# Fitting a nanobody to a MerR family regulator

The surface this nanobody covers is mostly helical, with a hydrophobic patch, an arginine and a histidine on one side and glutamates among nonpolar residues on the other. It belongs to a MerR family transcriptional regulator from Eubacteriales.

Target sequence: MKSYRPIELAKMFNLHSNTIRFYESIGYISKASRKPNGYREFTDKHILQLTICRHILGYRYTNRHIRDTGKLIIICSAESKLIEGKQYAQDYIKIIQNEIEIAEKTAQLLHKWAELKRDTDNSDSIEKFYTRNEVACLLGVTSEAVRNWERNDLIKSDKRGYRNAVLFNNIDLDRIRIIYMLRQTGYSMSAIHRCLMVYDKGQTELVVAALNKTDERELLSVGDCWLSELKKLESAAEEIPLIFDKLKES

Starting nanobody: QVQLQESGGGLVQAGGSLRLSCTVSGRLGDPSALGWFRQAAGKGREFVAAMNRFGILTYHTDSVKGRFTISKDSAKNTMYLQMNSLKPEDTAVYYCAHFGGLKLAFRPEKVENWGQGTQVTVSS

Predicted starting complex, target first:
Amino acid sequence: MKSYRPIELAKMFNLHSNTIRFYESIGYISKASRKPNGYREFTDKHILQLTICRHILGYRYTNRHIRDTGKLIIICSAESKLIEGKQYAQDYIKIIQNEIEIAEKTAQLLHKWAELKRDTDNSDSIEKFYTRNEVACLLGVTSEAVRNWERNDLIKSDKRGYRNAVLFNNIDLDRIRIIYMLRQTGYSMSAIHRCLMVYDKGQTELVVAALNKTDERELLSVGDCWLSELKKLESAAEEIPLIFDKLKES
Amino acid sequence: QVQLQESGGGLVQAGGSLRLSCTVSGRLGDPSALGWFRQAAGKGREFVAAMNRFGILTYHTDSVKGRFTISKDSAKNTMYLQMNSLKPEDTAVYYCAHFGGLKLAFRPEKVENWGQGTQVTVSS
């Protein structure tokens, strides 16, 4: 069985040796054996575990569900919980694909905003309503996150349903998708509030300035960058179940 | 920008061996994969073998399994294709290819960067 030193793995993965030791120390890869001379001995199993780490870590604009599931996969790999880990990896792909769908819809909406179109033409003659819980489910967030946006005056609906529950229509949902995107890409609640106030006053040319950006292309770039990062993550995630199959063989 | 440079092609008798090299310059993104395609005269480019950027997940088309082995030397940023037991039907221009991920490696339209190609000719 071939063994490797930290520097050899570092070269293989284009990482610093300290990163390898750090991953070992926090349980992202399994502990290496030590020889009497004190050398760490990493094996092909550790290479597979490191590959999983590199496929999950370092992507921008991920939601908490993606990050939490990714950590579970890494821990399962390091602890040899291979059946569980492969299942989490398959779930991970589905979670990412759902986020890509949200990002695609949001990017389409941003392009409509850039063309200064405010019509309701993309709605059919059938109006649909969503409860807060349904909105939260669509976005992969808690209902409390949506309530927090309401409390911060980012979204307001006057529609009510059973037992006076708040209802959102398609226009509200589009606005909520934009709020979600801006939160995922790092904008503060106050910046989002300024942006939405300007938009509500019909001053769409000032939306970019309210986000402290120089022009509209920067806002469109935020949406496209989010989608691009998610598609890279999906491609990496699709390899992870195959890595678990190789771990099972070792 | 990623650039790919093939070498190691040539003329060989049936049953012989060759090793192709692909030197990678520039930084591969995450995710990425590397692979080999080949193109016989008058035909399209066909998949031969691929590996993930780390060289640990590998795939070979059925017609070359057991005869061809894809590998990587990370110290030299070089991918290899070891070709043993060569047959006349292996005659083609062999191309090194770079992809955005291993799942995409089977589709030539998904290649992000191609090498220039190297001729392999197997005589009977």

Numbering runs sequentially along each chain, without an antibody scheme. All structures and binding effects here are computed, and none is measured. Each candidate is built from, and compared with, the best design so far, called the parent.

## CDR1 and the aromatic in CDR2

The first candidate combines Arg27Ile and Pro31Lys in CDR1 with Ile56Thr in CDR2. The nanobody's Arg27 grazes the target's Asn14, Pro31 rests on Lys232, Ser235 and Ala236, and Ile56 lies against Ile47 and Leu48. It is expected to be a weaker binder. No reliable pose emerges, though a lysine near the target's Lys232 and lost hydrophobic contact are plausible costs.

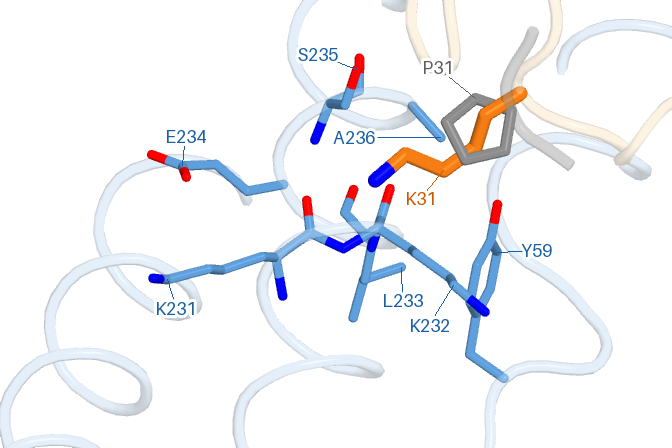
Pro31Lys overlaid on the parent's pose near target Lys232, Ser235 and Ala236, with the old side chain gray, the new one orange and target residues blue. The close-ups each come from a single predicted structure, whose polar contacts are dashed; the text follows the consensus of the predictions, so the two can differ.

Pro31Gly alone removes the ring lying on the target's Lys232, Ser235 and Ala236. The expectation is a weaker binder, and its placement is uncertain. In this parent, proline may supply useful packing or loop stiffness.

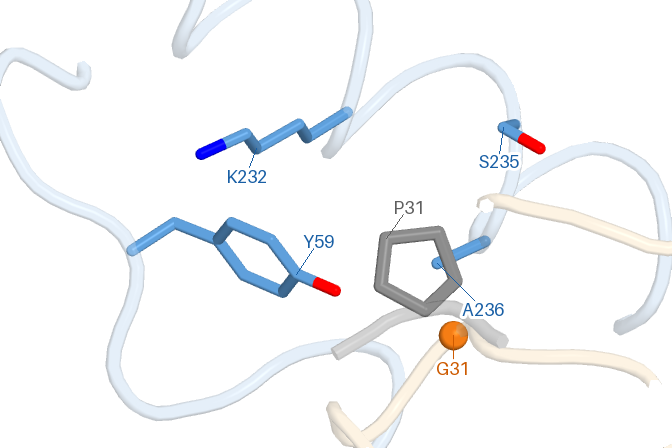
Pro31Gly beside target Lys232, Ser235 and Ala236.

Phe54Tyr adds a hydroxyl to the CDR2 ring that sits against the target's Phe13, Thr51, Arg54 and His55. This candidate is expected to be a stronger binder and becomes the parent. Tyrosine keeps the same neighbors, so the contacts do not explain the gain, although a hydroxyl may suit this partly polar site.

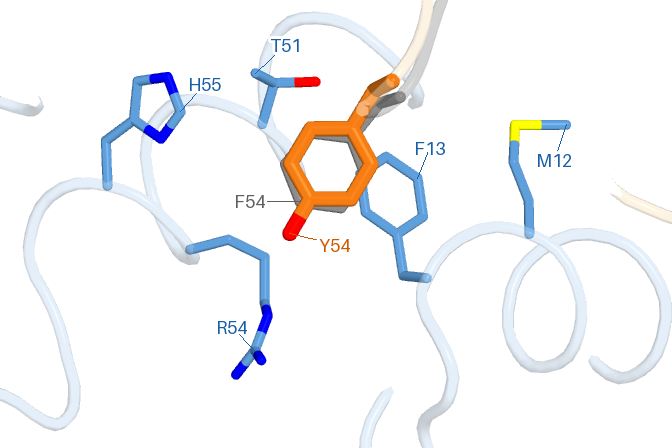
Phe54Tyr among target Phe13, Thr51, Arg54 and His55.

Asp30Asn and Pro31Gly together alter CDR1's salt bridge to the target's Arg54 and its packing around Ser235. A weaker binder is expected, with no dependable pose. The glycine's earlier showing makes it a suspect.

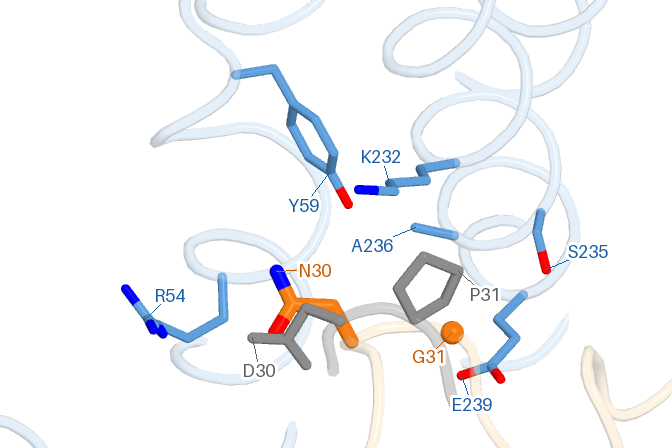
Asp30Asn and Pro31Gly near target Arg54, Tyr59 and Ser235.

## Around Glu239 and the hydrophobic patches

Asn52Tyr in CDR2 and Leu102Met in CDR3 change residues that meet the target's Glu239, the asparagine by a hydrogen bond and the leucine by packing. The pair is expected to make a much weaker binder. The complex is too uncertain to read, but tyrosine may be too large to preserve that bond.

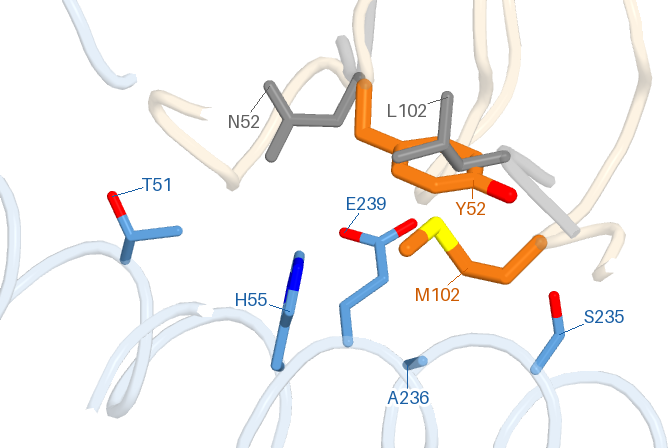
Asn52Tyr and Leu102Met overlaid on the parent's pose around target Glu239.

Ile56Glu, Leu57Trp and Tyr59Phe all fall in CDR2. Ile56 touches the target's Ile47, Leu48 and Lys246, Leu57 lies on Glu239, Leu242, Ile243 and Lys246, and the nanobody's Tyr59 skims Leu242. This candidate is expected to be a far weaker binder and has no trustworthy pose. Either charge on a hydrophobic patch or excess bulk could be responsible.

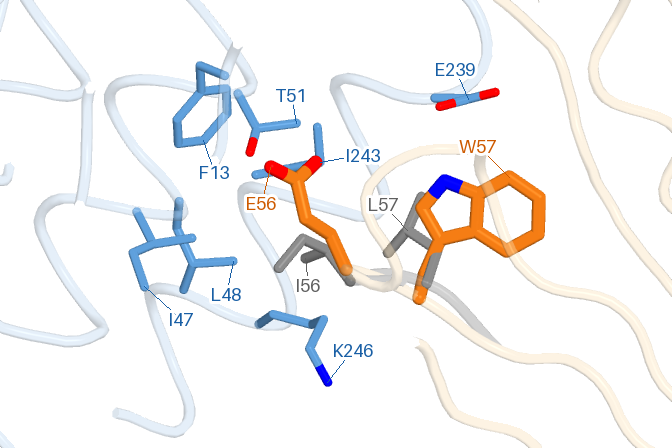
Ile56Glu and Leu57Trp overlaid on the parent's pose near target Ile47, Leu48, Ile243 and Lys246.

Asp30Asn by itself removes the charge that pairs with the target's Arg54. It is expected to be about as strong a binder as the parent, which stays. Asn30 hydrogen-bonds to the backbone of Arg54 and forms a backbone hydrogen bond with the target's Tyr59, apparently making up for the salt bridge.

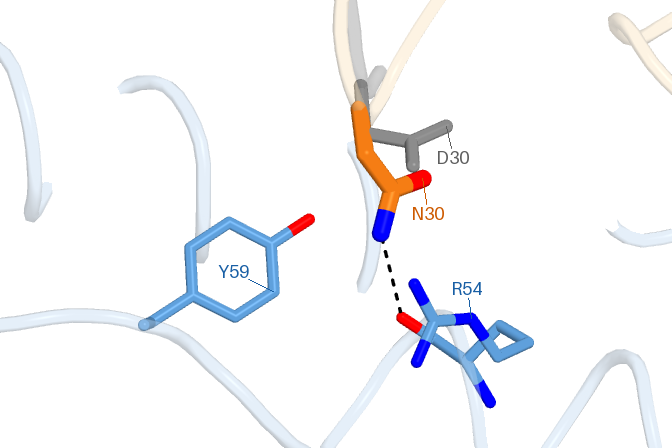
Asp30Asn beside target Arg54 and Tyr59.

Leu57Phe swaps in a ring where leucine meets the target's Glu239, Leu242, Ile243 and Lys246. This single substitution is expected to give a much weaker binder, without a convincing pose. Both aromatics tried here accompany large losses, suggesting that shape matters as well as hydrophobicity.

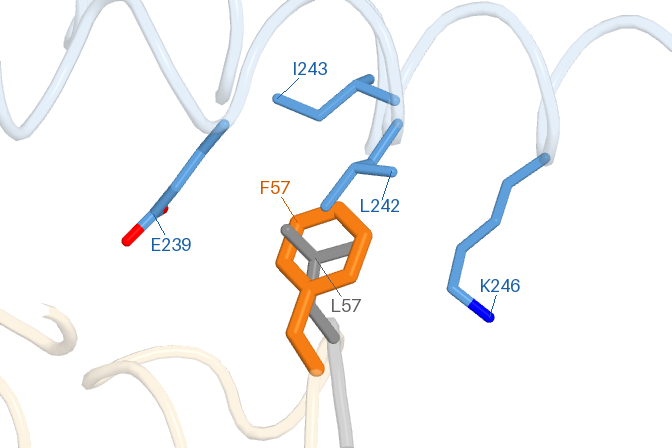
Leu57Phe against target Glu239, Leu242, Ile243 and Lys246.

Tyr54Phe comes with Lys103Arg in CDR3. The tyrosine contacts the target's Phe13, Thr51, Arg54 and His55, while the lysine packs against Glu238 and forms a salt bridge with it. A far weaker binder is expected, and the modelled placement is unreliable. Undoing the earlier tyrosine gain probably contributes, though arginine may add to the cost.

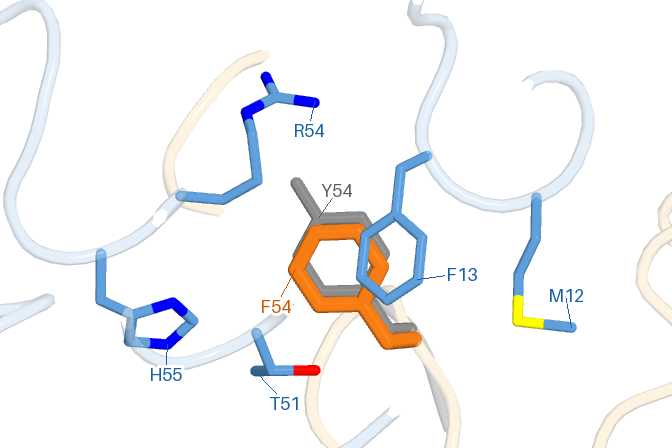
Tyr54Phe near target Phe13, Thr51, Arg54 and His55.

## Where CDR1 and CDR3 meet the helices

The next candidate carries Gly29Asp, Asp30Asn and Gly101Ala. The nanobody's Gly29 has no lasting contact, Asp30 pairs with the target's Arg54, and Gly101 brushes Ser235. It is expected to be a stronger binder, and all three substitutions carry forward.

Asp29 just reaches the target's Lys232, and Asn30 hydrogen-bonds to Tyr59 and the backbone of Arg54. Ala101 still only brushes Ser235, while the nanobody's Leu102 loosens from Glu239. Since Asp30Asn alone was neutral, the gain probably involves one or both glycine replacements.

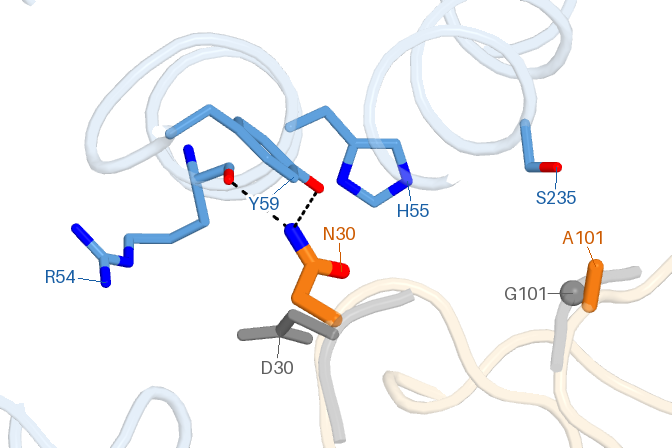
Asp30Asn and Gly101Ala with target Arg54, His55, Tyr59 and Ser235.

Arg27His and Asn52Arg replace a light touch on the target's Asn14 and the hydrogen bond to Glu239. The result is expected to be a much weaker binder, with no clear pose. Arginine could in principle pair with glutamate, but like tyrosine it may not fit where asparagine does.

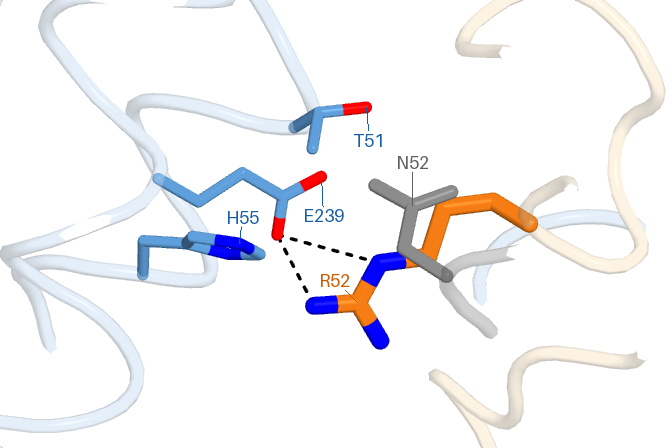
Asn52Arg near target Thr51, His55 and Glu239.

Leu102Lys puts a positive charge where leucine now only grazes the target's Glu239. The expectation is a far weaker binder. No credible pose is available to explain it, but a nearby acid evidently does not guarantee that lysine will help.

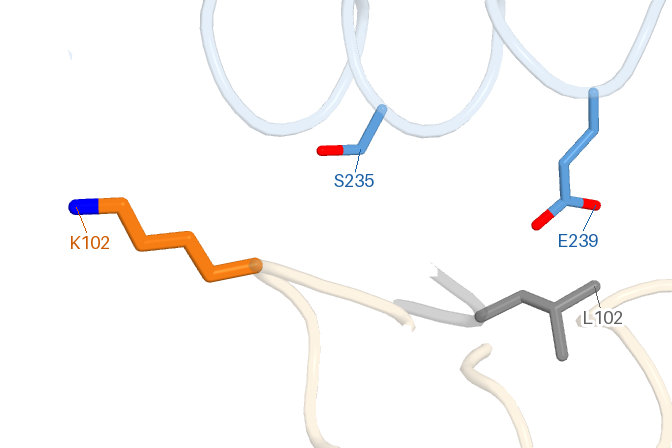
Leu102Lys overlaid on the parent's pose beside target Ser235 and Glu239.

Pro31Gly returns, paired with Val111Ala in CDR3. The proline still lies on the target's Lys232, Ser235 and Ala236, and the valine has no consistent target contact. This candidate is expected to be a much stronger binder and takes over as parent.

Gly31 lightly touches the target's Ser235, Ala236 and Glu239, and Ala111 stays out of contact. The nanobody's Asp29 now packs on Lys232 and forms a salt bridge with it, Asn52 settles against Glu239, and Asn30 loses its bonds to the target's Tyr59. Glycine may let CDR1 bring Asp29 into place, an opportunity the earlier parents lacked, but its effect cannot be separated from that of Val111Ala.

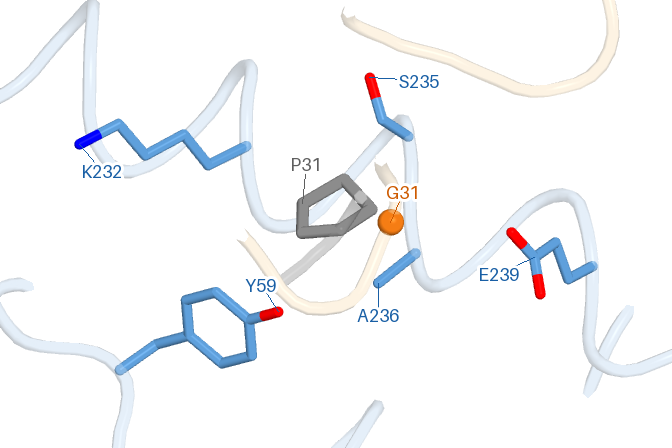
Pro31Gly near target Lys232, Ser235, Ala236 and Glu239.

## CDR2 and its neighboring loops

Ser32Lys, Asn52Lys and Tyr54Asp introduce charges. CDR1's Ser32 skims the target's Glu239, Asn52 packs and hydrogen-bonds there, and Tyr54 lies on Phe13, Thr51 and His55. Together they are expected to yield a far weaker binder, whose position is unresolved. Losing the ring and crowding Glu239 with long side chains are both plausible causes.

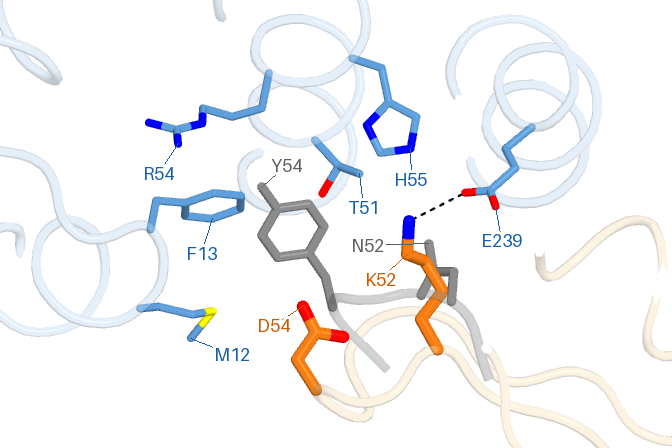
Asn52Lys and Tyr54Asp near target Phe13, Thr51, His55 and Glu239.

Ser32Asn and Ile56Val change the serine that skims the target's Glu239 and the isoleucine that now rests on Thr51. A stronger binder is expected, and this becomes the parent. Asn32 remains a marginal contact, Val56 packs on Leu48, and the nanobody's Tyr54 trades Thr51 for the target's Arg54. A smaller hydrophobic residue may let CDR2 seat better, though neither substitution is tested alone.

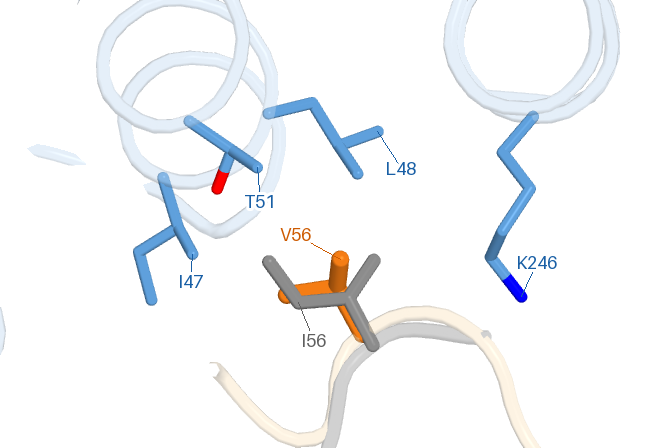
Ile56Val near target Ile47, Leu48, Thr51 and Lys246.

Lys103Arg and Arg107Gln alter CDR3, where Lys103 pairs with the target's Glu238 and Arg107 makes no regular contact. The candidate is expected to be neither a stronger nor a weaker binder, so the parent is kept. Arg103 preserves both packing and salt bridge, and Gln107 adds no contact. Either positive side chain seems workable in this setting.

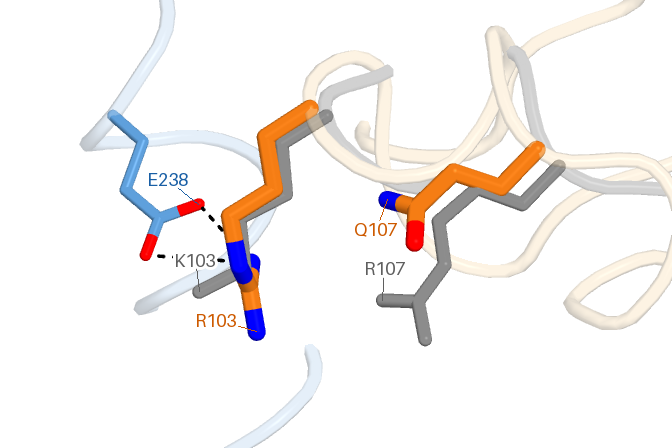
Lys103Arg and Arg107Gln, shown with target Glu238.

Asn30Gln is combined with Tyr54Leu. In this parent, Asn30 packs on the target's Arg54 and hydrogen-bonds to its backbone and, once again, to Tyr59, while Tyr54 contacts Phe13, Arg54 and His55. This pairing is expected to be a weaker binder. Gln30 lies on His55 and Tyr59 without those bonds, and Leu54 keeps only Phe13. The longer amide and the missing ring may each cost something.

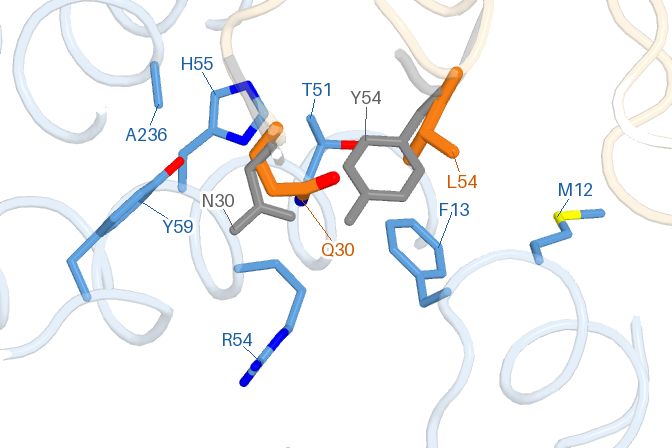
Asn30Gln and Tyr54Leu among target Phe13, Arg54, His55 and Tyr59.

## What this surface wants

The best design is the parent formed by Ser32Asn and Ile56Val, which also carries Gly29Asp, Asp30Asn, Pro31Gly, Phe54Tyr, Gly101Ala and Val111Ala. It is expected to be a much stronger binder than the starting nanobody, and its interface is predicted with confidence.

Final sequence: QVQLQESGGGLVQAGGSLRLSCTVSGRLDNGNALGWFRQAAGKGREFVAAMNRYGVLTYHTDSVKGRFTISKDSAKNTMYLQMNSLKPEDTAVYYCAHFGALKLAFRPEKAENWGQGTQVTVSS

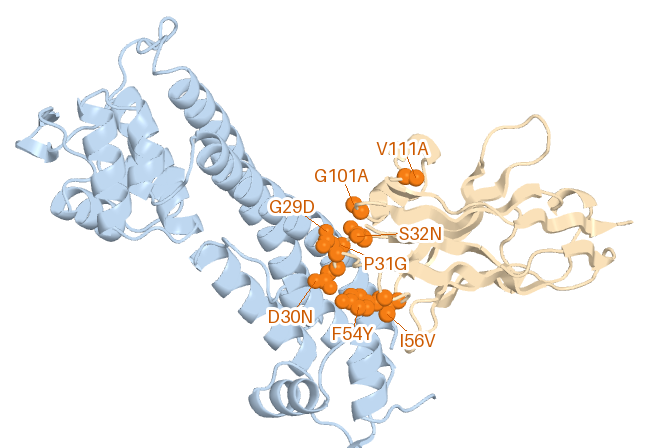
The whole final complex, with the target pale blue, the nanobody pale orange and side chains that differ from the start as orange spheres.

In CDR2, the predictions favor tyrosine at 54 against the target's Phe13, Arg54 and His55, a small hydrophobic residue at 56 on Leu48, and leucine at 57 along Leu242, Ile243 and Lys246. At the target's Glu239 they favor the nanobody's neutral Asn52 and Leu102.

Charge appears useful at nanobody position 29, where aspartate meets the target's Lys232, and at 103, where lysine or arginine meets Glu238. Asparagine at 30 supplies hydrogen bonds to the target's Tyr59 and Arg54 backbone. Glycine at 31 is favored only in the later background that includes Asp29 and Ala111.

The predictions argue most directly against phenylalanine at 57 and lysine at 102. With less certainty, because those substitutions came in groups, they also discourage large side chains at 52, polar ones at 56 and loss of the aromatic ring at 54.